# Mutating a minibinder against a Bacillota UPF0297 protein

The binder covered a largely helical surface of the UPF0297 protein KCTCHS21_42200 from Bacillota. Leucines, valines, an isoleucine and a tyrosine formed a hydrophobic patch there, bordered by acidic residues and arginines.

Target sequence: MSSSDNNHLDHTVKFNVVADPQEVSSRDILFTVHDALVEKEYHPINQIVGYLLSGDPAFIPRHNNARSLIRKKERDELIEELVRFYLQQNR

Starting design, a minibinder of 91 residues: MSLEKLKRYMEELAEDMAFGDPTEEEAKTIGTLHLLLYQAAVKKIAKEAPSKEEAERMIKELTKKAKKEVIWAGKKMAENALRRAAEGESQ

Backbone model:
Amino acid sequence: MSSSDNNHLDHTVKFNVVADPQEVSSRDILFTVHDALVEKEYHPINQIVGYLLSGDPAFIPRHNNARSLIRKKERDELIEELVRFYLQQNR
Amino acid sequence: MSLEKLKRYMEELAEDMAFGDPTEEEAKTIGTLHLLLYQAAVKKIAKEAPSKEEAERMIKELTKKAKKEVIWAGKKMAENALRRAAEGESQ
Repeated sequence: MSSSDNNHLDHTVKFNVVADPQEVSSRDILFTVHDALVEKEYHPINQIVGYLLSGDPAFIPRHNNARSLIRKKERDELIEELVRFYLQQNR
Repeated sequence: MSLEKLKRYMEELAEDMAFGDPTEEEAKTIGTLHLLLYQAAVKKIAKEAPSKEEAERMIKELTKKAKKEVIWAGKKMAENALRRAAEGESQ
């Protein structure tokens, strides 16, 4: 189903799926994943950095849907959140 | 996140290392974030370059840039520490 209305419909449907009020933020993902790692008795920072460095989801447990959650954003979006937070705190 | 934005963040972190007078923990954080950005940039080049040969050239240039930033920032940080010790400026 491909027509000029497809661009307008695609814009509405796609952006409504990721609209800010209902979108899970990078910050929320990172905290939820951190908490799941703590509950499973992993070192959270080691596991999160390991995932970000390798892309291997095995670093993140399936507990509390953490593996699914951390995969909802591209790794560079999660990295950007960390970098922005660090630069804001030190500037 | 675009390749240019990834490179810009790498530069900003190197500048923060060089001129921000970071603590040891802050310097480790900067190094980790810089490495994560570098790897994200390598992935983006691999995905978007028009050929394997072009990707290899772009990654080689990126790697040279990243190494130069790390060496430069470390040198500036060490120079600042020596200057402060020589002037009696200590913590």

In the starting design, binder helix 1 lay against target Glu80, Val83, Tyr86 and Leu87, while helix 2 reached from target Tyr86 across Ile79 to Leu52 and Leu53. All structures and outcomes were computed predictions, and none was confirmed by experiment. Every mutation was in the binder, and each mutant was compared with the working design, the best sequence up to that point.

## Lysine 5 to glutamate, aspartate 16 to alanine and lysine 75 to glutamate

Together, these three mutations were predicted to be damaging. In helix 1, Lys5 had formed a salt bridge with target Glu80, while Asp16 had hydrogen-bonded to target Tyr86 and paired with Arg91. Lys75, in helix 3, had no stable contact. The mutant could not be placed reliably. Charge repulsion at position 5 may have contributed, but the three effects could not be separated.

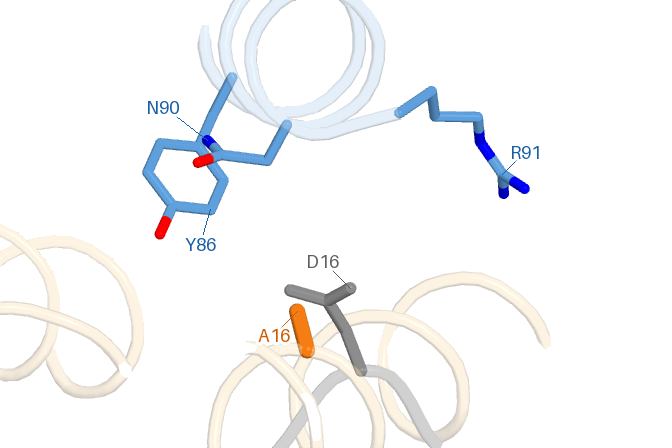
Aspartate 16 to alanine is shown with the old side chain gray, the new one orange, and target Tyr86, Asn90 and Arg91 blue. Each close-up shows one of several predicted models, with close polar atoms joined by dashes; some don't hold up in repeat predictions, and the text doesn't count them.

## Leucine 36 to isoleucine

Changing leucine 36 to isoleucine was predicted to be severely damaging. From helix 2, Leu36 had nestled against target Leu52, Leu53 and Ile79, whereas the mutant's position was uncertain. Isoleucine is just as large but branches nearer the backbone, so shape appeared to matter here.

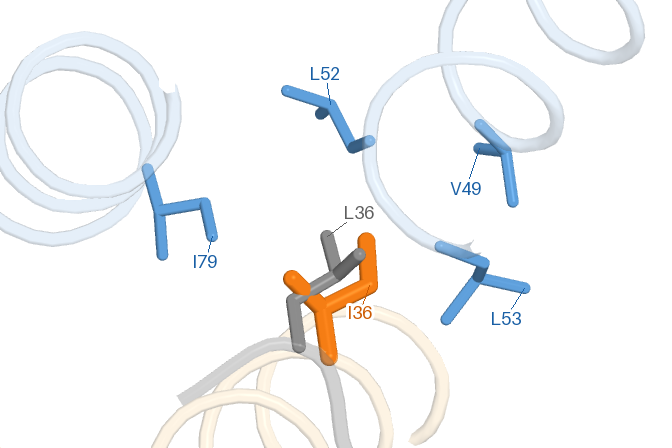
Leucine 36 to isoleucine appears beside target Val49, Leu52, Leu53 and Ile79.

## Leucine 13 to valine

Shortening leucine 13 to valine was predicted to be damaging. This helix 1 leucine had touched target Val83, Tyr86 and Leu87. Valine may have lacked the reach to span them, although no dependable model of the complex emerged.

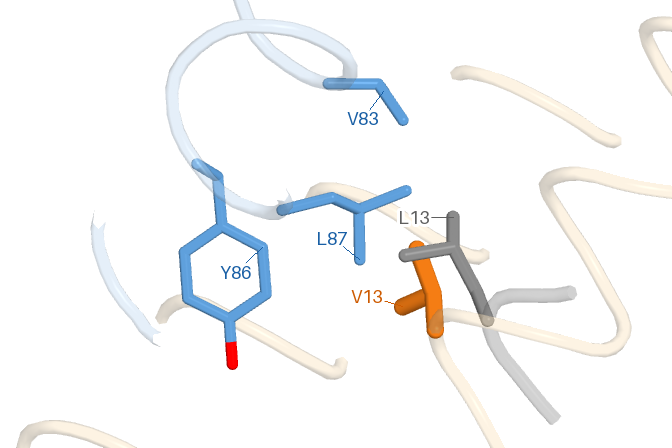
Leucine 13 to valine is drawn with target Val83, Tyr86 and Leu87.

## Leucine 33 to isoleucine, leucine 36 to tyrosine and leucine 37 to tryptophan

The prediction for this triple mutant was severely damaging. The three helix 2 leucines had together covered target Leu52, Leu53, Ile79, Val83 and Tyr86, and the new contacts could not be established. Two large rings may have crowded the patch, but no single mutation could be blamed.

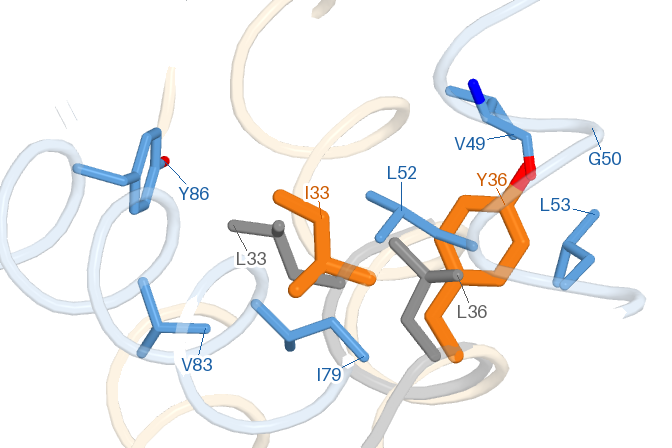
Leucine 36 to tyrosine and leucine 33 to isoleucine are overlaid on the earlier pose with target Val49, Gly50, Leu52, Leu53, Ile79, Val83 and Tyr86.

## Lysine 5 to methionine

Mutating lysine 5 to methionine was predicted to be highly damaging. Methionine is long and flexible like lysine, but cannot form the salt bridge to target Glu80. The mutant had no convincing placement, consistent with that charge pair helping to position helix 1.

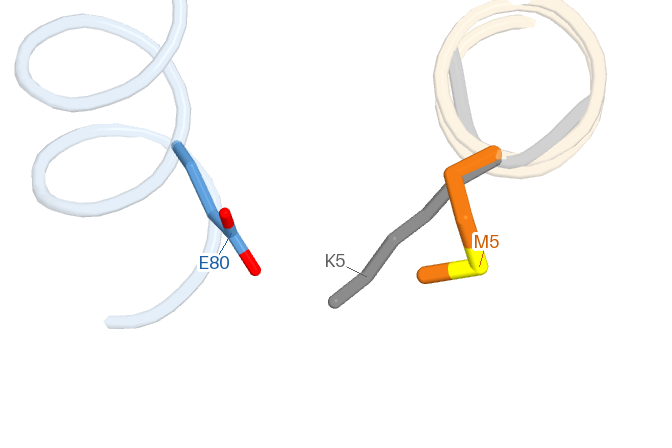
Lysine 5 to methionine is overlaid on the earlier pose beside target Glu80.

## Lysine 43 to arginine

Changing lysine 43 to arginine was predicted to be advantageous, and this mutant became the working design. In helix 2, Lys43 had sat near the like charge of target Arg75. Arginine kept that neighbour but now packed against it and formed a salt bridge with target Asp76. Its broad, flat guanidinium group suits both interactions, which probably outweighed the loss of a backbone hydrogen bond from binder Met1 to target Asp76.

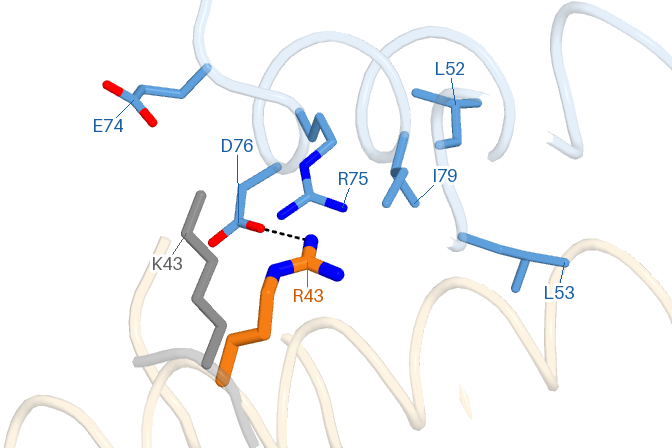
Lysine 43 to arginine appears among target Leu52, Leu53, Glu74, Arg75, Asp76 and Ile79.

## Leucine 13 to tyrosine

Enlarging leucine 13 to tyrosine was predicted to be severely damaging. The leucine's packing on target Val83, Tyr86 and Leu87 gave way to an uncertain complex. Since the smaller valine had also fared worse, the site seemed to need a closely matched size.

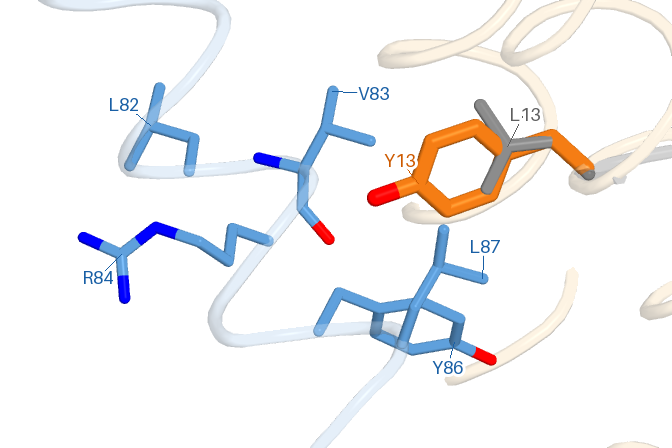
Leucine 13 to tyrosine is overlaid on the earlier pose with target Leu82, Val83, Arg84, Tyr86 and Leu87.

## Alanine 78 to lysine

The mutation of alanine 78 to lysine was predicted to be advantageous and joined Arg43 in the working design. Neither residue at this helix 3 position made lasting contact with the target. Binder Met1 regained its backbone hydrogen bond to target Asp76, but the contacts offered no direct explanation for the gain.

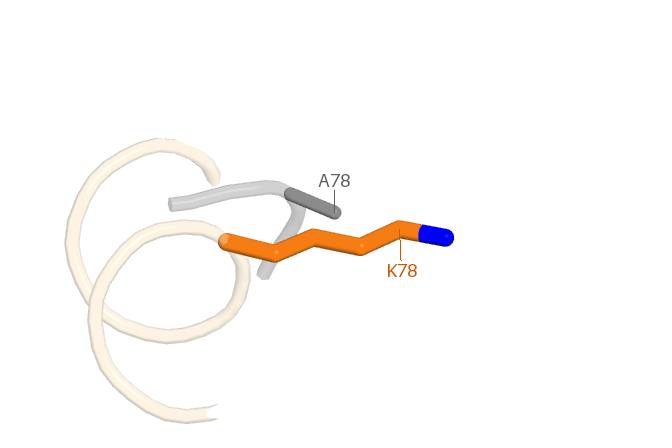
Alanine 78 to lysine is shown with no target residue near enough to draw.

## Tyrosine 9 to arginine

A strongly damaging effect was predicted for tyrosine 9 to arginine. In helix 1, Tyr9 had hydrogen-bonded to target Glu80 and rested against Glu80, Val83 and Leu87. Arginine might in principle pair with the glutamate, yet the mutant could not be positioned with confidence, suggesting that the ring's packing mattered.

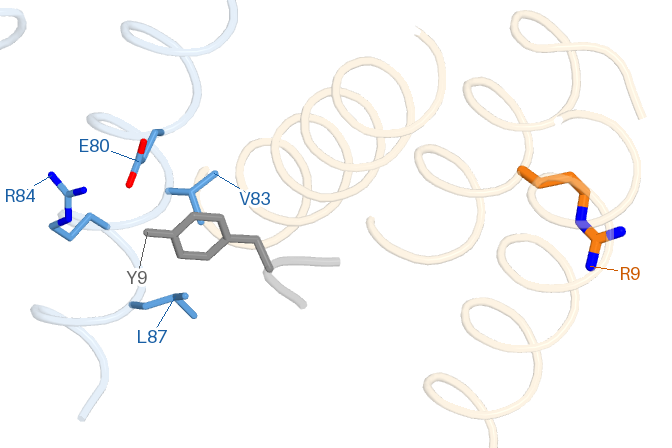
Tyrosine 9 to arginine is overlaid on the earlier pose with target Glu80, Val83, Arg84 and Leu87.

## Glutamate 26 to glutamine

Changing glutamate 26 to glutamine was predicted to be tolerated, with essentially no change, and was not adopted at this step. Both side chains only grazed target Tyr86 and Asn90 from helix 2, so the charge probably contributed little.

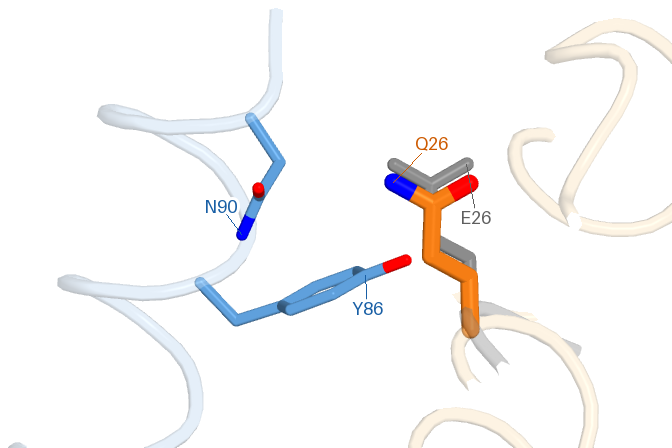
Glutamate 26 to glutamine appears near target Tyr86 and Asn90.

## Leucine 36 to alanine

Trimming leucine 36 to alanine was predicted to be severely damaging. Alanine still touched target Ile79 but lost Leu52 and Leu53, and a gained contact between binder Gln39 and target Leu53 did not compensate. Taken with the isoleucine mutant, this implied a need for both leucine's bulk and its shape.

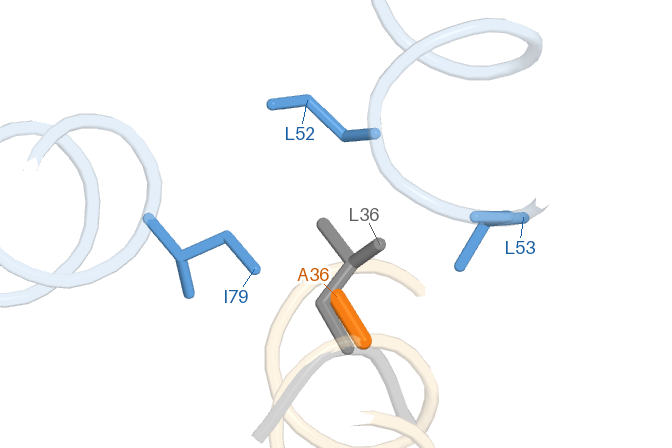
Leucine 36 to alanine is drawn with target Leu52, Leu53 and Ile79.

## Tyrosine 9 to histidine

Tyrosine 9 to histidine came out as highly damaging in the prediction, and its binding geometry was unresolved. The smaller, more polar ring presumably could not reproduce tyrosine's coverage of target Glu80, Val83 and Leu87.

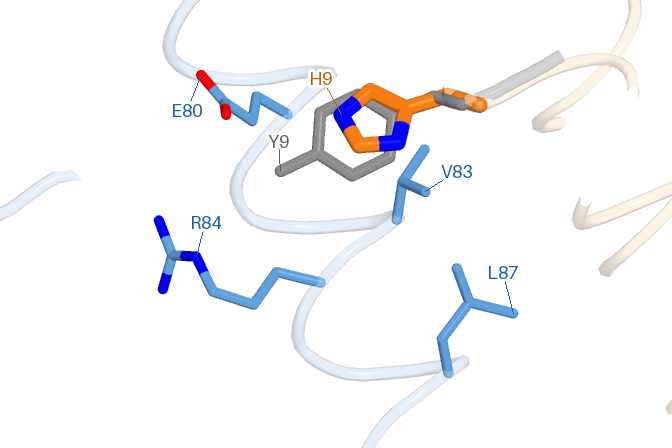
Tyrosine 9 to histidine appears beside target Glu80, Val83, Arg84 and Leu87.

## Aspartate 16 to phenylalanine

Changing aspartate 16 to phenylalanine was predicted to be severely damaging. In the working design, Asp16 by now only brushed target Tyr86. Phenylalanine packed against target Tyr86 and Asn90, and binder Glu12 gained a salt bridge to target Arg91. These added contacts did not explain the decline.

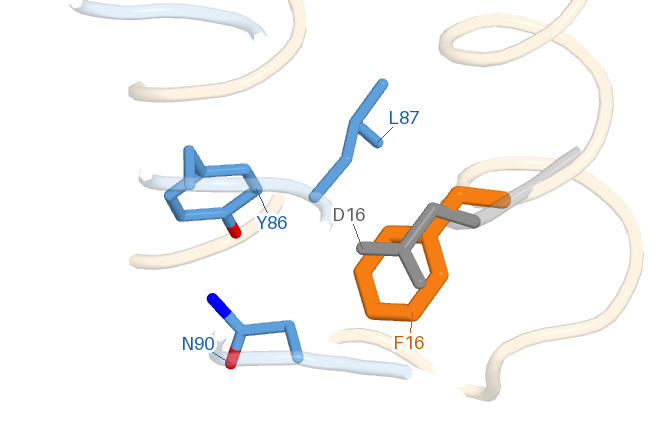
Aspartate 16 to phenylalanine is shown with target Tyr86, Leu87 and Asn90.

## Tyrosine 9 to leucine, leucine 13 to phenylalanine and leucine 35 to histidine

This combination was predicted to be highly damaging. Binder Tyr9 and Leu13 had shared target Val83 and Leu87, while Leu35 in helix 2 had leaned on target Leu53. Packing may have suffered on both helices, but the mutant gave no trustworthy complex and the individual effects were unknown.

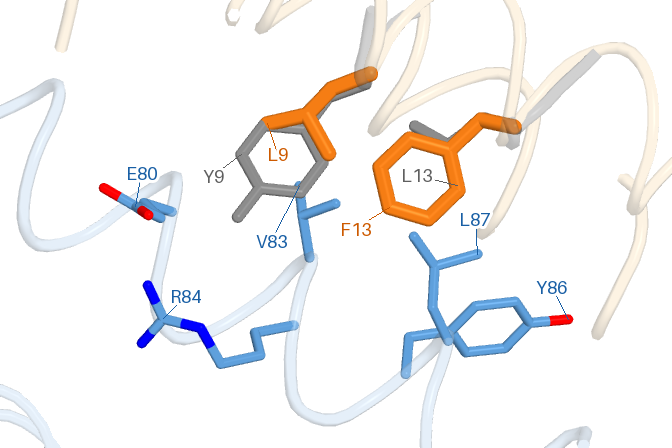
Tyrosine 9 to leucine and leucine 13 to phenylalanine are overlaid on the earlier pose with target Glu80, Val83, Arg84, Tyr86 and Leu87.

## Glutamate 12 to valine, leucine 13 to isoleucine and leucine 33 to valine

A severely damaging outcome was predicted for these three mutations. The original residues had collectively contacted target Val83, Tyr86 and Leu87, and the mutant's placement was unclear. All three replacements branch at the beta carbon, which helices accommodate less readily, so both folding and packing may have suffered.

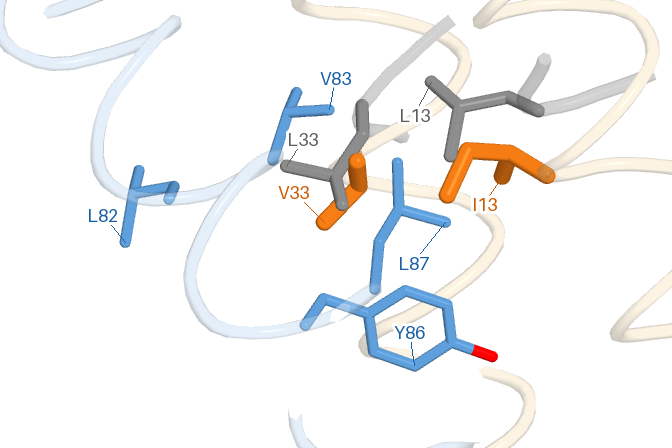
Leucine 13 to isoleucine and leucine 33 to valine appear with target Leu82, Val83, Tyr86 and Leu87.

## Glutamate 12 to phenylalanine

Mutating glutamate 12 to phenylalanine was predicted to be damaging. The ring met target Leu87 from helix 1, as glutamate had, but binder Leu13 lost its own contact with that residue. The added bulk may have disturbed its neighbour's fit.

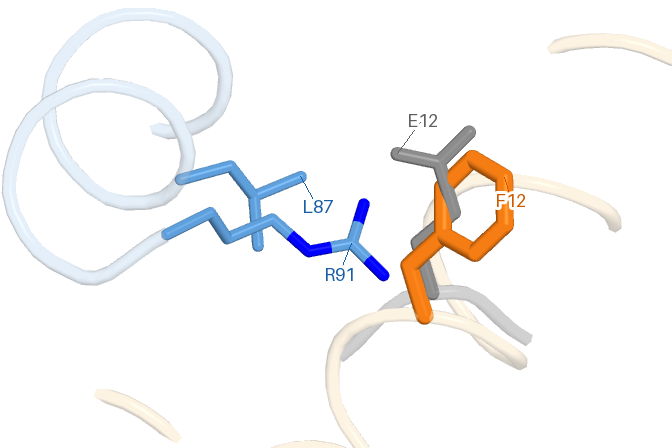
Glutamate 12 to phenylalanine is drawn beside target Leu87 and Arg91.

## Isoleucine 30 to methionine

The predicted effect of isoleucine 30 to methionine was damaging. Both residues lay against target Tyr86 from helix 2, so the contacts left the difference unexplained. Holding the more flexible methionine in place may have carried a cost.

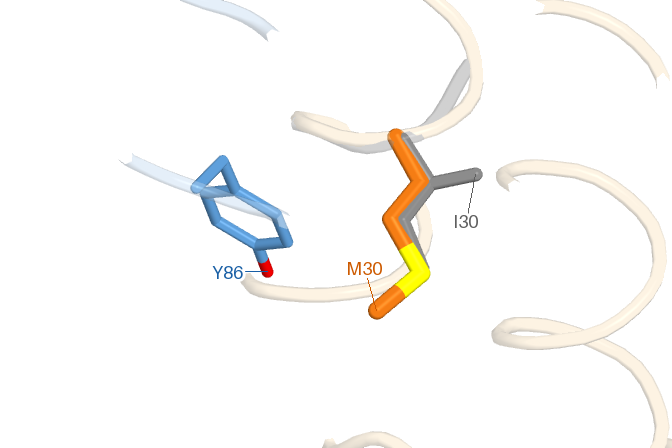
Isoleucine 30 to methionine appears next to target Tyr86.

## Leucine 6 to isoleucine, aspartate 16 to leucine and glutamate 26 to glutamine

Together, these mutations were predicted to be advantageous, and all three entered the working design. Leu16 packed against target Tyr86 and Asn90, where aspartate had only skimmed Tyr86. Position 6 in helix 1 still had no stable target contact, and position 26 remained marginal. Elsewhere, the salt bridge from binder Arg43 to target Asp76, which varied between models, reappeared. Binder Met1 and Tyr9 lost their hydrogen bonds to target Asp76 and Glu80, respectively, and binder Leu13 lost contact with target Val83.

Leucine at position 16 plausibly added packing with a better fit than phenylalanine. However, only Gln26 had been tested alone, with a neutral result, so the credit belonged to the combination.

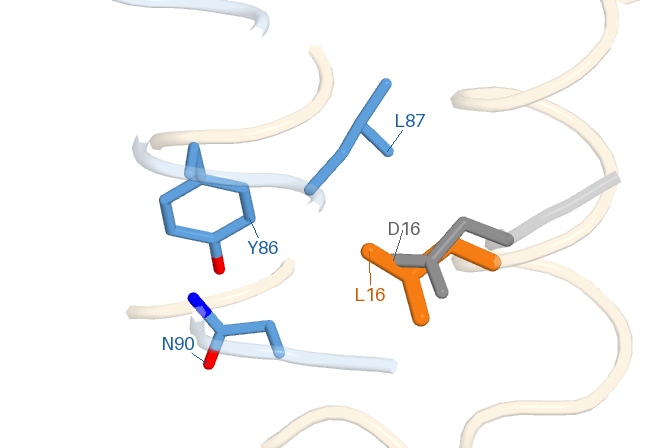
Aspartate 16 to leucine is shown with target Tyr86, Leu87 and Asn90.

## Methionine 17 to alanine

Shortening methionine 17 to alanine was predicted to be tolerated, making no appreciable difference, and was not kept. Neither side chain at this helix 1 position consistently touched the target, which probably explained the indifference.

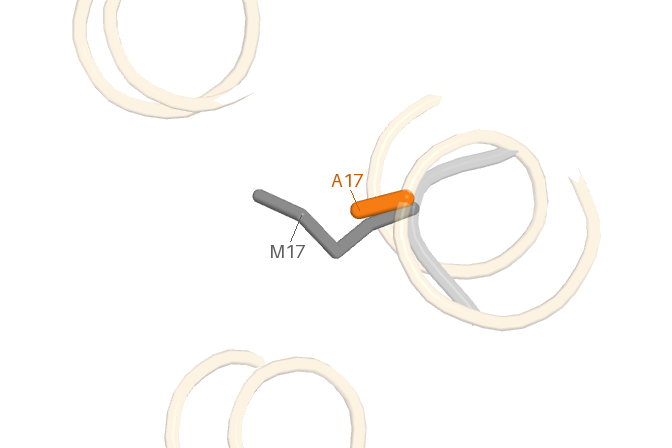
Methionine 17 to alanine is shown with no target residue near enough to draw.

## The final design and what the predictions favored

The best design carried leucine 6 to isoleucine, aspartate 16 to leucine, glutamate 26 to glutamine, lysine 43 to arginine and alanine 78 to lysine. It was predicted to be far better than the start, and its interface was modelled with confidence.

Final sequence: MSLEKIKRYMEELAELMAFGDPTEEQAKTIGTLHLLLYQAAVRKIAKEAPSKEEAERMIKELTKKAKKEVIWAGKKMKENALRRAAEGESQ

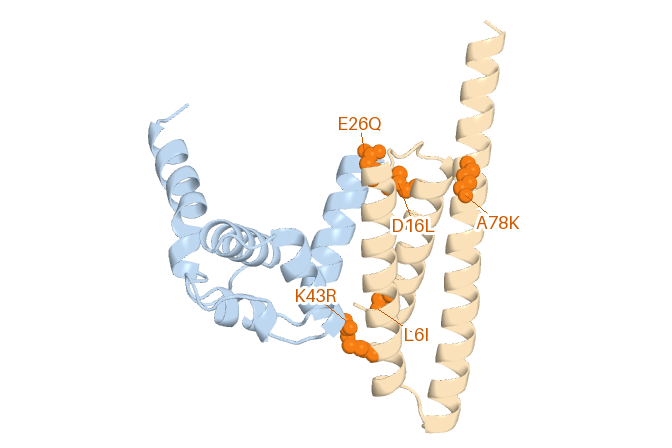
The whole final complex is shown with the target pale blue, the binder pale orange and side chains differing from the start as orange spheres.

The predictions favored closely fitted leucines over the target's hydrophobic patch, most clearly binder Leu36 against target Leu52, Leu53 and Ile79, and binder Leu13 against target Leu87. Binder Leu33, Leu35 and Leu37 extended that surface, though they were mutated only in combinations. Tyrosine was preferred at binder position 9, across target Glu80, Val83 and Leu87, and isoleucine over methionine at position 30, beside target Tyr86.

Around the patch, the predictions favored positive residues facing acidic ones: binder Lys5 with target Glu80, and binder Arg43 with target Asp76. They also favored binder Leu16 as part of a combination, and Lys78 for no evident contact reason. They argued against removing the positive charge at binder position 5, shrinking or rebranching the central leucines, and placing aromatic rings at positions 12, 13 or 16, even where a ring added contacts.